The target is an SRPBCC family protein from Gammaproteobacteria, possibly a single domain of it.

Target sequence: MFAAKIERVIDKPIQDVFRLLSDHANYTDYPGVERAELLEEGTNERNGKGALRVIGAGPLEFVERITAFERPFRMDYHIESAKPFHIEHTKGEIKLIQQGSGTKVVWETAGYFTLPILGPLFDRLLQAKIGSAFGGILKGIANK

Starting antibody Fv, with each chain numbered sequentially: VH: EVKLQESGPSLVKPSQTLSLTCSVTGDSISRDIWSWIRQFPGNRLEYMGFVFSKGLLYYNPSLKSRISITRDTSKNQYYLDLNSVTTEDTAVYYCANGALEYWGQGTTVTVSS VL: DIELTQSPATLSVTPGNSVSISCRASQSVANENGINFLFWYQQKSHESPRLLIKYASILLSGIPSRFSGSGSGTDFTLSINSVETEDLAVYFCQQGQHDPLTFGGGTKLEIK

Computed backbone of the complex, before any changes:
Amino acid sequence: MFAAKIERVIDKPIQDVFRLLSDHANYTDYPGVERAELLEEGTNERNGKGALRVIGAGPLEFVERITAFERPFRMDYHIESAKPFHIEHTKGEIKLIQQGSGTKVVWETAGYFTLPILGPLFDRLLQAKIGSAFGGILKGIANK
Amino acid sequence: EVKLQESGPSLVKPSQTLSLTCSVTGDSISRDIWSWIRQFPGNRLEYMGFVFSKGLLYYNPSLKSRISITRDTSKNQYYLDLNSVTTEDTAVYYCANGALEYWGQGTTVTVSS
Amino acid sequence: DIELTQSPATLSVTPGNSVSISCRASQSVANENGINFLFWYQQKSHESPRLLIKYASILLSGIPSRFSGSGSGTDFTLSINSVETEDLAVYFCQQGQHDPLTFGGGTKLEIK
């Protein structure tokens, strides 16, 4: 399986960091994200719980449901489908903690590939890439 | 509906390169992993390898020195090249997607003098 | 390489009776989460293989409910309840947990 926990302190107020992290359709502002689209709006907020987004990163495309939305502290998500990789997503959590005048972001993901053709190989490949992908997004948010 | 069709020569001489084409319709080949599988006389199946992108491909170690799998997204095709063939390479060759859910009809290749 | 041993190699059955086909792996084909990367295929004469069952026990959409899969780790079974004449085929197991991906040798189901 793949599993990662990425932490970064961003020198911005927690409300601003949460707004940027939850701005699903504008993720193309960040390195490596080539497609970002809001397919369905959330029940109480456009970008909140129940929202469905597409995130395209290089050759990969993920369709993700927002499953928890506790402004400004927490956003959870679930990969409902992915292309070309078939994934069982077991954890998708983003937590924000106010830390002085800044914000600590803790981003966790876990899952495994369910392909009949060497799913564990793809787990190892994704594991090697998660740190740079999530770190790039958080660095982009820090520089806004 | 996704459809796959193999094409290429049915007879190849020993020491030559076997070259096959898989034509895909009903989806873009950029959206999946694409495989080659062969079946020997006597029913034994061998997974040969896959291609997804130029940086992400896999070859069965038993074939690694002889096999190349490539794709052309503009033609919606992917290819098998198997070098230095022998009579032991006589088989039915299948193309299939990464989930092994969509298969071509297969093409019989005989390696003979 | 992971060896998948199927038994029996050939099976003869009267329509309406039930059969079981065994697949034994030389190592566990389960991942850390207990998911068995074990798949079953049917191949009729002059046709390509057809995927029947994913992850040992999950029946593909469109496959008759008389087919089922069970087992875990190293020992797996394909069952066909009330065999029909159209079930004449060779059946293969396949593992996707270990490099290289391997298939079983096949079990030929004959109809009496």

All structures and outcomes described here are model predictions, and none is an experimental measurement.

Round 1 tests heavy-chain D32N in CDR-H1, where the aspartate only grazes target P84. The variant is expected to bind about as well as the starting design, which remains the baseline. The asparagine rests more fully against P84, but neither this contact nor the loss of charge appears to matter much.

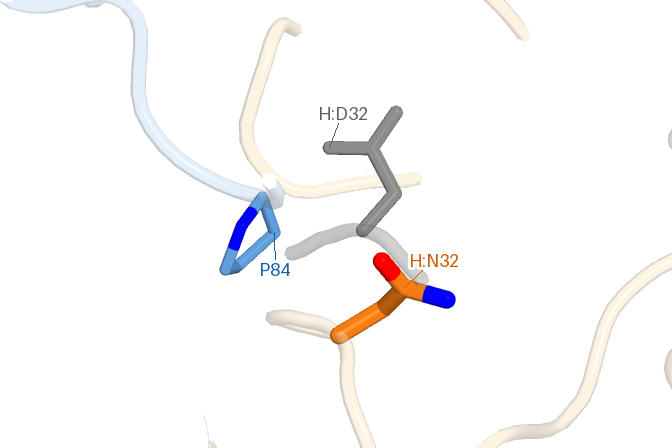
Heavy-chain D32N beside target P84, with the old side chain in gray, the new one in orange and target residues in blue. The close-ups each come from a single predicted structure, whose polar contacts are dashed; the text follows the consensus of the predictions, so the two can differ.

Round 2 introduces light-chain G96I in CDR-L3. The glycine forms a backbone-to-backbone hydrogen bond with target L118. A much weaker binder is expected, and the substitution is dropped. The model finds no reliable pose, so new contacts cannot be assigned. Where the two backbones approach this closely, there is probably no room for a bulky, branched side chain.

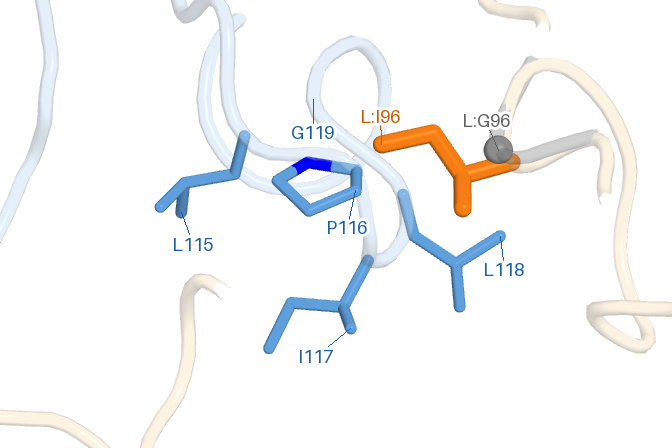
Light-chain G96I, laid onto the earlier design's pose, with target residues L115 to G119.

In round 3, light-chain L101P replaces a CDR-L3 leucine that lies against target I117 and L118. Predicted binding is essentially unchanged, and the baseline stands. The proline meets I117 and target L121, while heavy-chain F52 picks up target L60. One nonpolar contact seems to be traded for a comparable one.

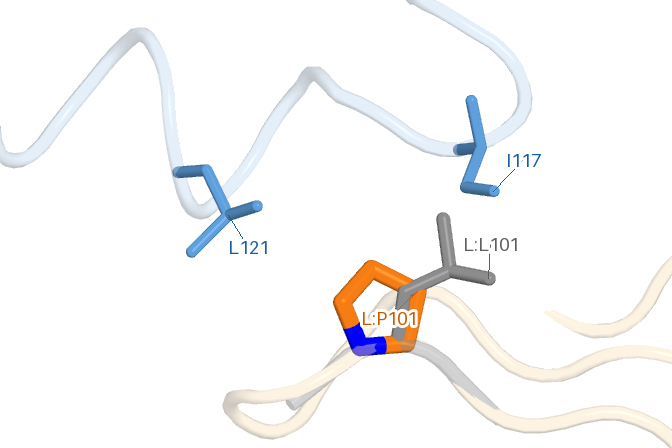
Light-chain L101P with target I117 and L121, the old binder laid onto the new pose.

Round 4 makes light-chain Q97V, at a CDR-L3 position in marginal contact with target P120. This design is expected to be neither a stronger nor a weaker binder and is not kept. Valine sits against the proline ring, a chemically suitable pairing that is evidently too modest to help.

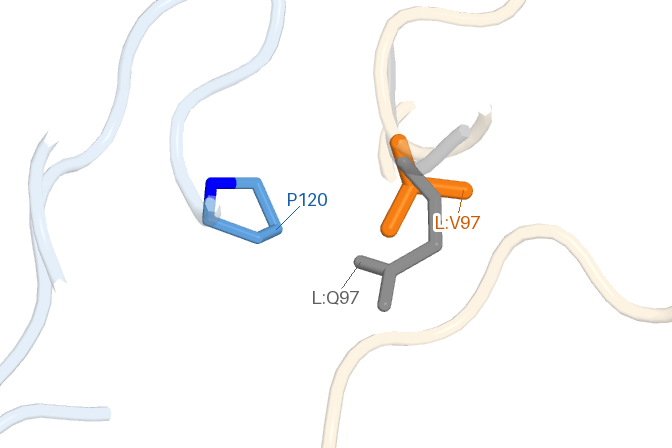
Light-chain Q97V next to target P120.

Round 5 tests light-chain F37W in CDR-L1, where the phenylalanine lies on target F113 and T114. The variant is expected to be a stronger binder and becomes the baseline. The tryptophan instead covers I117, G119 and P120, where a target loop runs into a helix, and the whole pose shifts. Heavy-chain F52 gains target L60, and heavy-chain S53 and L56 reach target P59. Light-chain I35 and F39 lose target Y112 and P116, respectively, and light-chain Y55 loses its hydrogen bond to the backbone of target T114. The broad indole ring probably suits the flat glycine and proline surface, and the closer seating of CDR-H2 may add to the benefit.

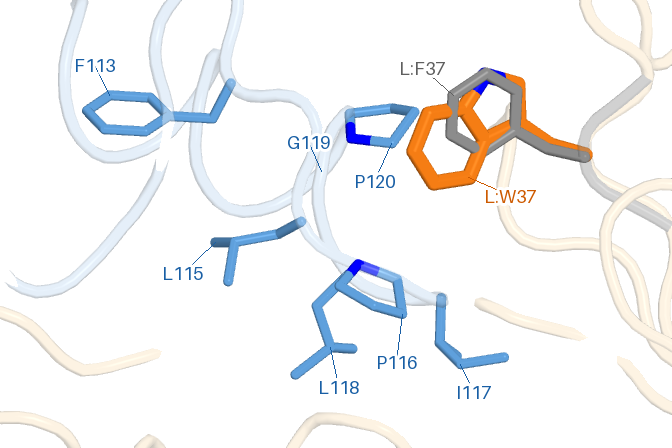
Light-chain F37W with target F113 and L115 to P120, the old binder laid onto the new pose.

Round 6 examines heavy-chain F52L. This CDR-H2 phenylalanine occupies a hydrophobic patch formed by target P59, L60, P84, F85 and F122. Expected binding stays level with the baseline, which is retained. Leucine keeps P59, F85 and F122 but gives up L60 and P84, while the contact with target L121 passes from light-chain L101 to heavy-chain F50. The patch appears to accept a nonpolar side chain without requiring an aromatic ring.

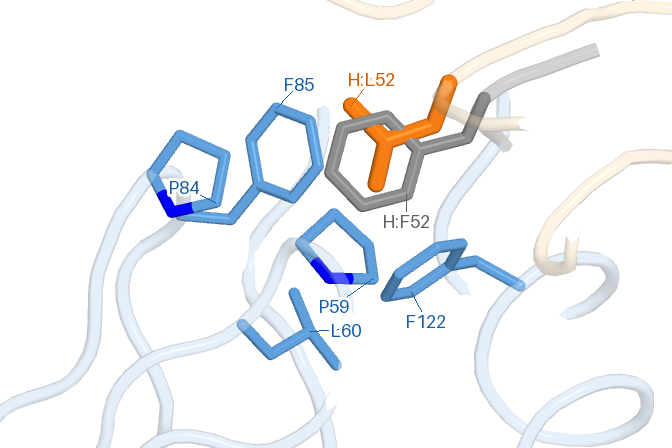
Heavy-chain F52L among target P59, L60, P84, F85 and F122.

Round 7 combines heavy-chain G55D + light-chain W37F + light-chain L101P. In the baseline, the backbone of G55 in CDR-H2 hydrogen-bonds to target K129, W37 covers target I117, G119 and P120, and L101 touches target L121. The combination is expected to be a weaker binder and is set aside. D55 and P101 only brush their partners, F37 holds just P120, and heavy-chain L56 moves from target L60 to F122. Undoing the tryptophan is a plausible cause given round 5, although this round cannot separate the three substitutions.

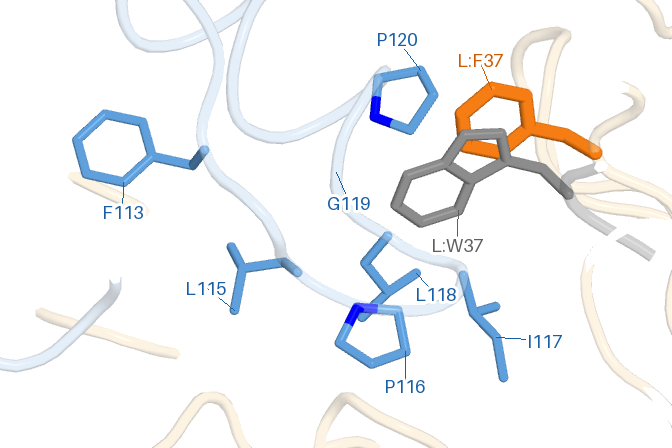
Light-chain W37F with target F113 and L115 to P120.

In round 8, light-chain N33R changes a CDR-L1 asparagine that scarcely reaches target Y112, on a strand. The result is expected to be a stronger binder, so it becomes the baseline, carrying R33 along with W37. Arginine lies against the tyrosine. Its length likely closes the gap, and its flat, positively charged end is a good partner for an aromatic ring.

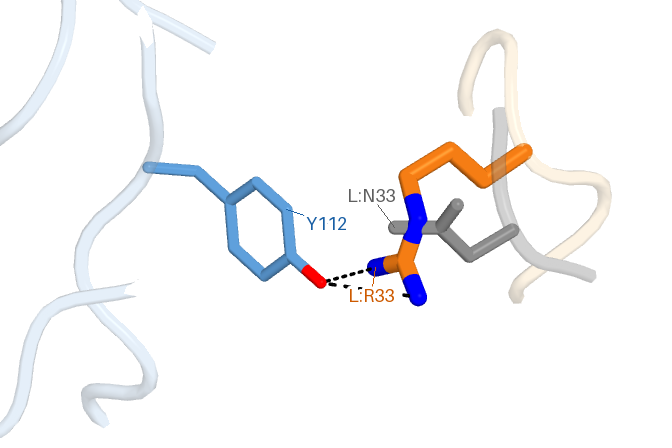
Light-chain N33R beside target Y112.

Round 9 tests light-chain D99N, at a CDR-L3 aspartate that rests on target L121. The variant is expected to be a far weaker binder and is discarded. Asparagine keeps the L121 contact, so the contacts do not explain the decline. Because the two side chains are nearly the same shape, the negative charge may be what matters, perhaps through attraction to nearby target R124.

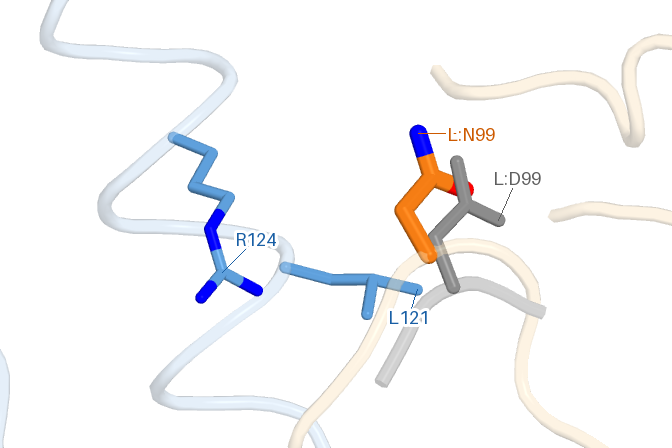
Light-chain D99N with target L121 and R124.

Round 10 returns to heavy-chain D32N, with the aspartate now lightly touching target F85. No real change in binding is expected, and the baseline keeps D32. Asparagine makes the same faint contact, which suggests that this position is peripheral in both poses.

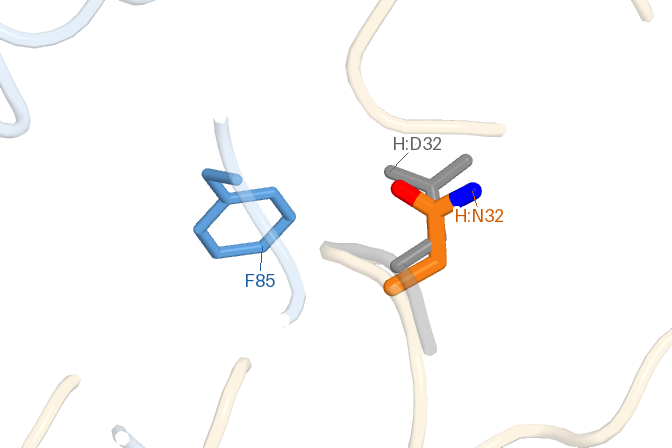
Heavy-chain D32N near target F85.

Round 11 makes heavy-chain A99S in CDR-H3, where the alanine sits against target P116. The model expects a binder of similar strength, and the substitution is not adopted. Serine preserves the contact. Its hydroxyl seems to fit but gains no hydrogen bond to the target.

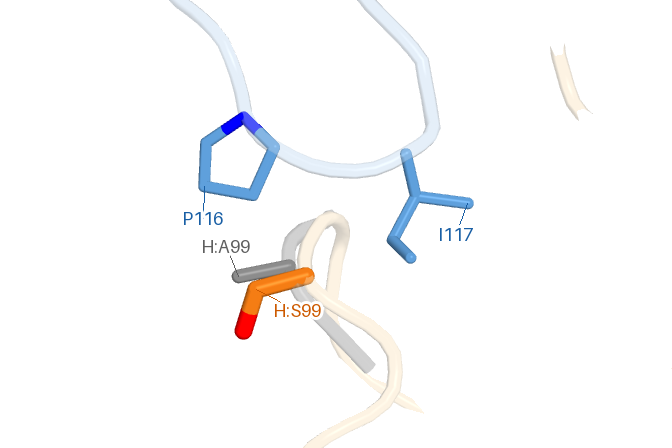
Heavy-chain A99S with target P116 and I117.

Round 12 introduces heavy-chain F52Y at the phenylalanine that contacts target P59, L60, P84, F85 and F122. This variant is expected to be a much weaker binder, leaving the baseline in place. Tyrosine retains P59, P84 and F85 but loses L60 and F122, and heavy-chain S53 comes away from P59. Since the smaller leucine is tolerated, the likely problem is the added hydroxyl, which brings both length and polarity into a hydrophobic site.

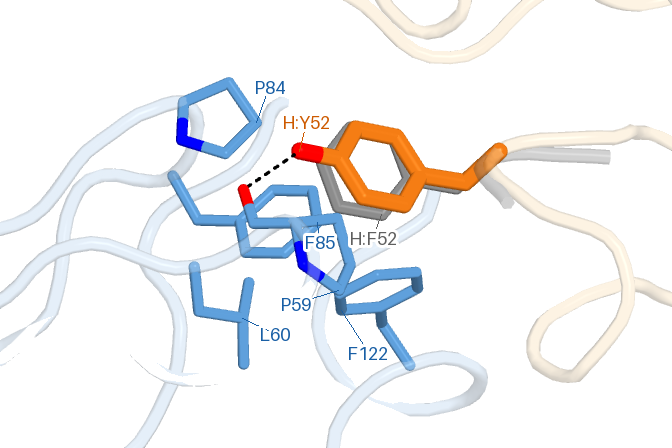
Heavy-chain F52Y among target P59, L60, P84, F85 and F122.

Round 13 combines heavy-chain L56I + heavy-chain Y58L + light-chain G96A. In CDR-H2, L56 contacts target P59, L60, L125 and K129, and Y58 lies on target L121, while G96 skims target I117 and P120. A weaker binder is expected, and none of the three is kept. I56 exchanges L60 and L125 for F122, L58 stays on L121, A96 presses on I117, and light-chain W37 loses target G119. Crowding at position 96 would agree with round 2, but the reshaped CDR-H2 side chains could equally be responsible.

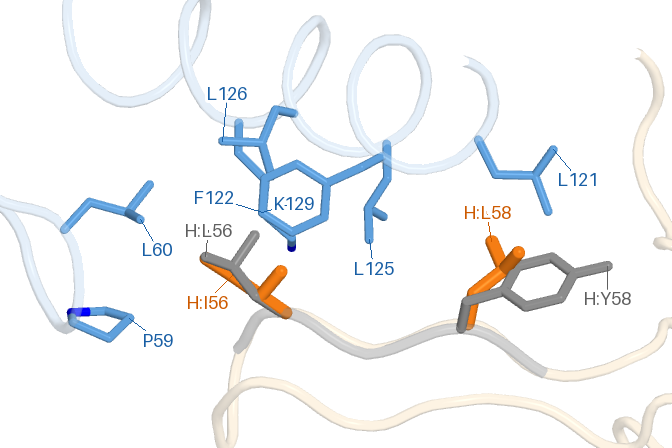
Heavy-chain L56I + Y58L with target P59, L60, L121, F122, L125, L126 and K129.

Round 14 tests heavy-chain G55D + heavy-chain L100G + light-chain Q97L. In the baseline, G55 and Q97 make backbone hydrogen bonds to target K129 and R124, respectively, and L100 in CDR-H3 lies against target I117. The variant is expected to be a stronger binder and becomes the baseline. Both hydrogen bonds persist, L97 adds contact with target P120, and G100 nearly lets go of I117. Light-chain W37 extends onto target L115 and P116, and light-chain Y55 regains its bond to the T114 backbone. Removing the CDR-H3 leucine may let the target loop settle against the light chain, but no single substitution can be credited. G55D also appears in the predicted weaker design of round 7, and valine at light-chain position 97 reaches P120 without benefit in round 4.

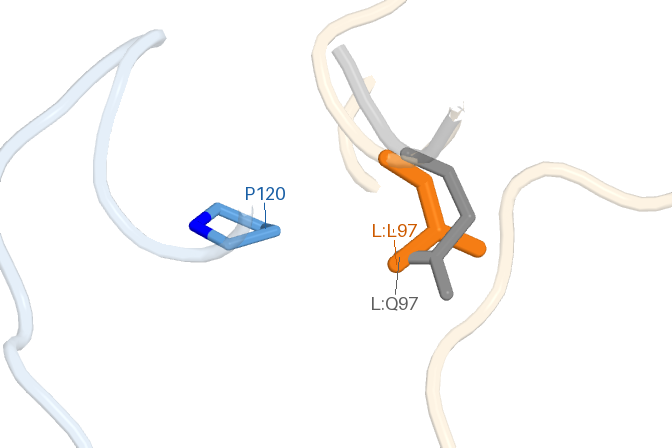
Light-chain Q97L next to target P120.

The best design overall is that of round 14, which carries heavy-chain G55D + L100G and light-chain N33R + F37W + Q97L. Its interface is modelled with confidence, and it is expected to be a far stronger binder than the starting design.

Final sequence: VH: EVKLQESGPSLVKPSQTLSLTCSVTGDSISRDIWSWIRQFPGNRLEYMGFVFSKDLLYYNPSLKSRISITRDTSKNQYYLDLNSVTTEDTAVYYCANGAGEYWGQGTTVTVSS VL: DIELTQSPATLSVTPGNSVSISCRASQSVANERGINWLFWYQQKSHESPRLLIKYASILLSGIPSRFSGSGSGTDFTLSINSVETEDLAVYFCQQGLHDPLTFGGGTKLEIK

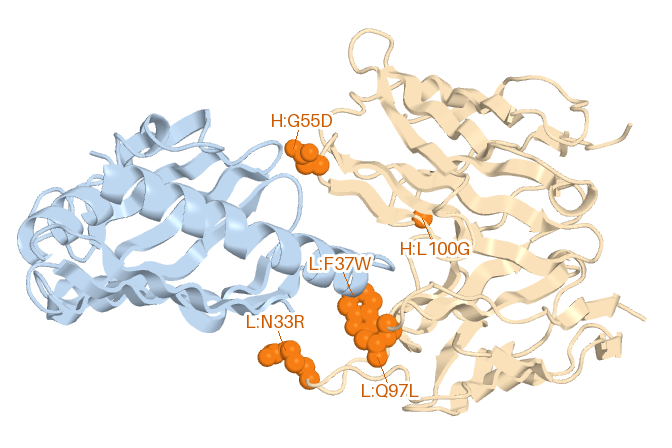
The whole final complex, with the target in pale blue, the binder in pale orange and the side chains that differ from the start as orange spheres.

The predictions favor a binder that covers the target's hydrophobic loop and helix from L115 to L125, together with the patch formed by P59, L60, P84, F85 and F122. On the light chain, they favor tryptophan at 37 over target L115 to P120, arginine at 33 against target Y112, and aspartate at 99 by target L121. On the heavy chain, position 52 needs a nonpolar side chain, either phenylalanine or leucine, with I33, Y47, F50, L56 and Y58 supplying the surrounding packing. Hydrogen bonds to target Y112, T114, R124 and K129 complete the modelled interface. Heavy-chain D55 + G100 with light-chain L97 are supported only as a set, and the conservative changes tried at heavy-chain 32 and 99 make little difference. The predictions argue against tyrosine at heavy-chain 52, asparagine at light-chain 99 and bulk at light-chain 96, where glycine remains the safest choice.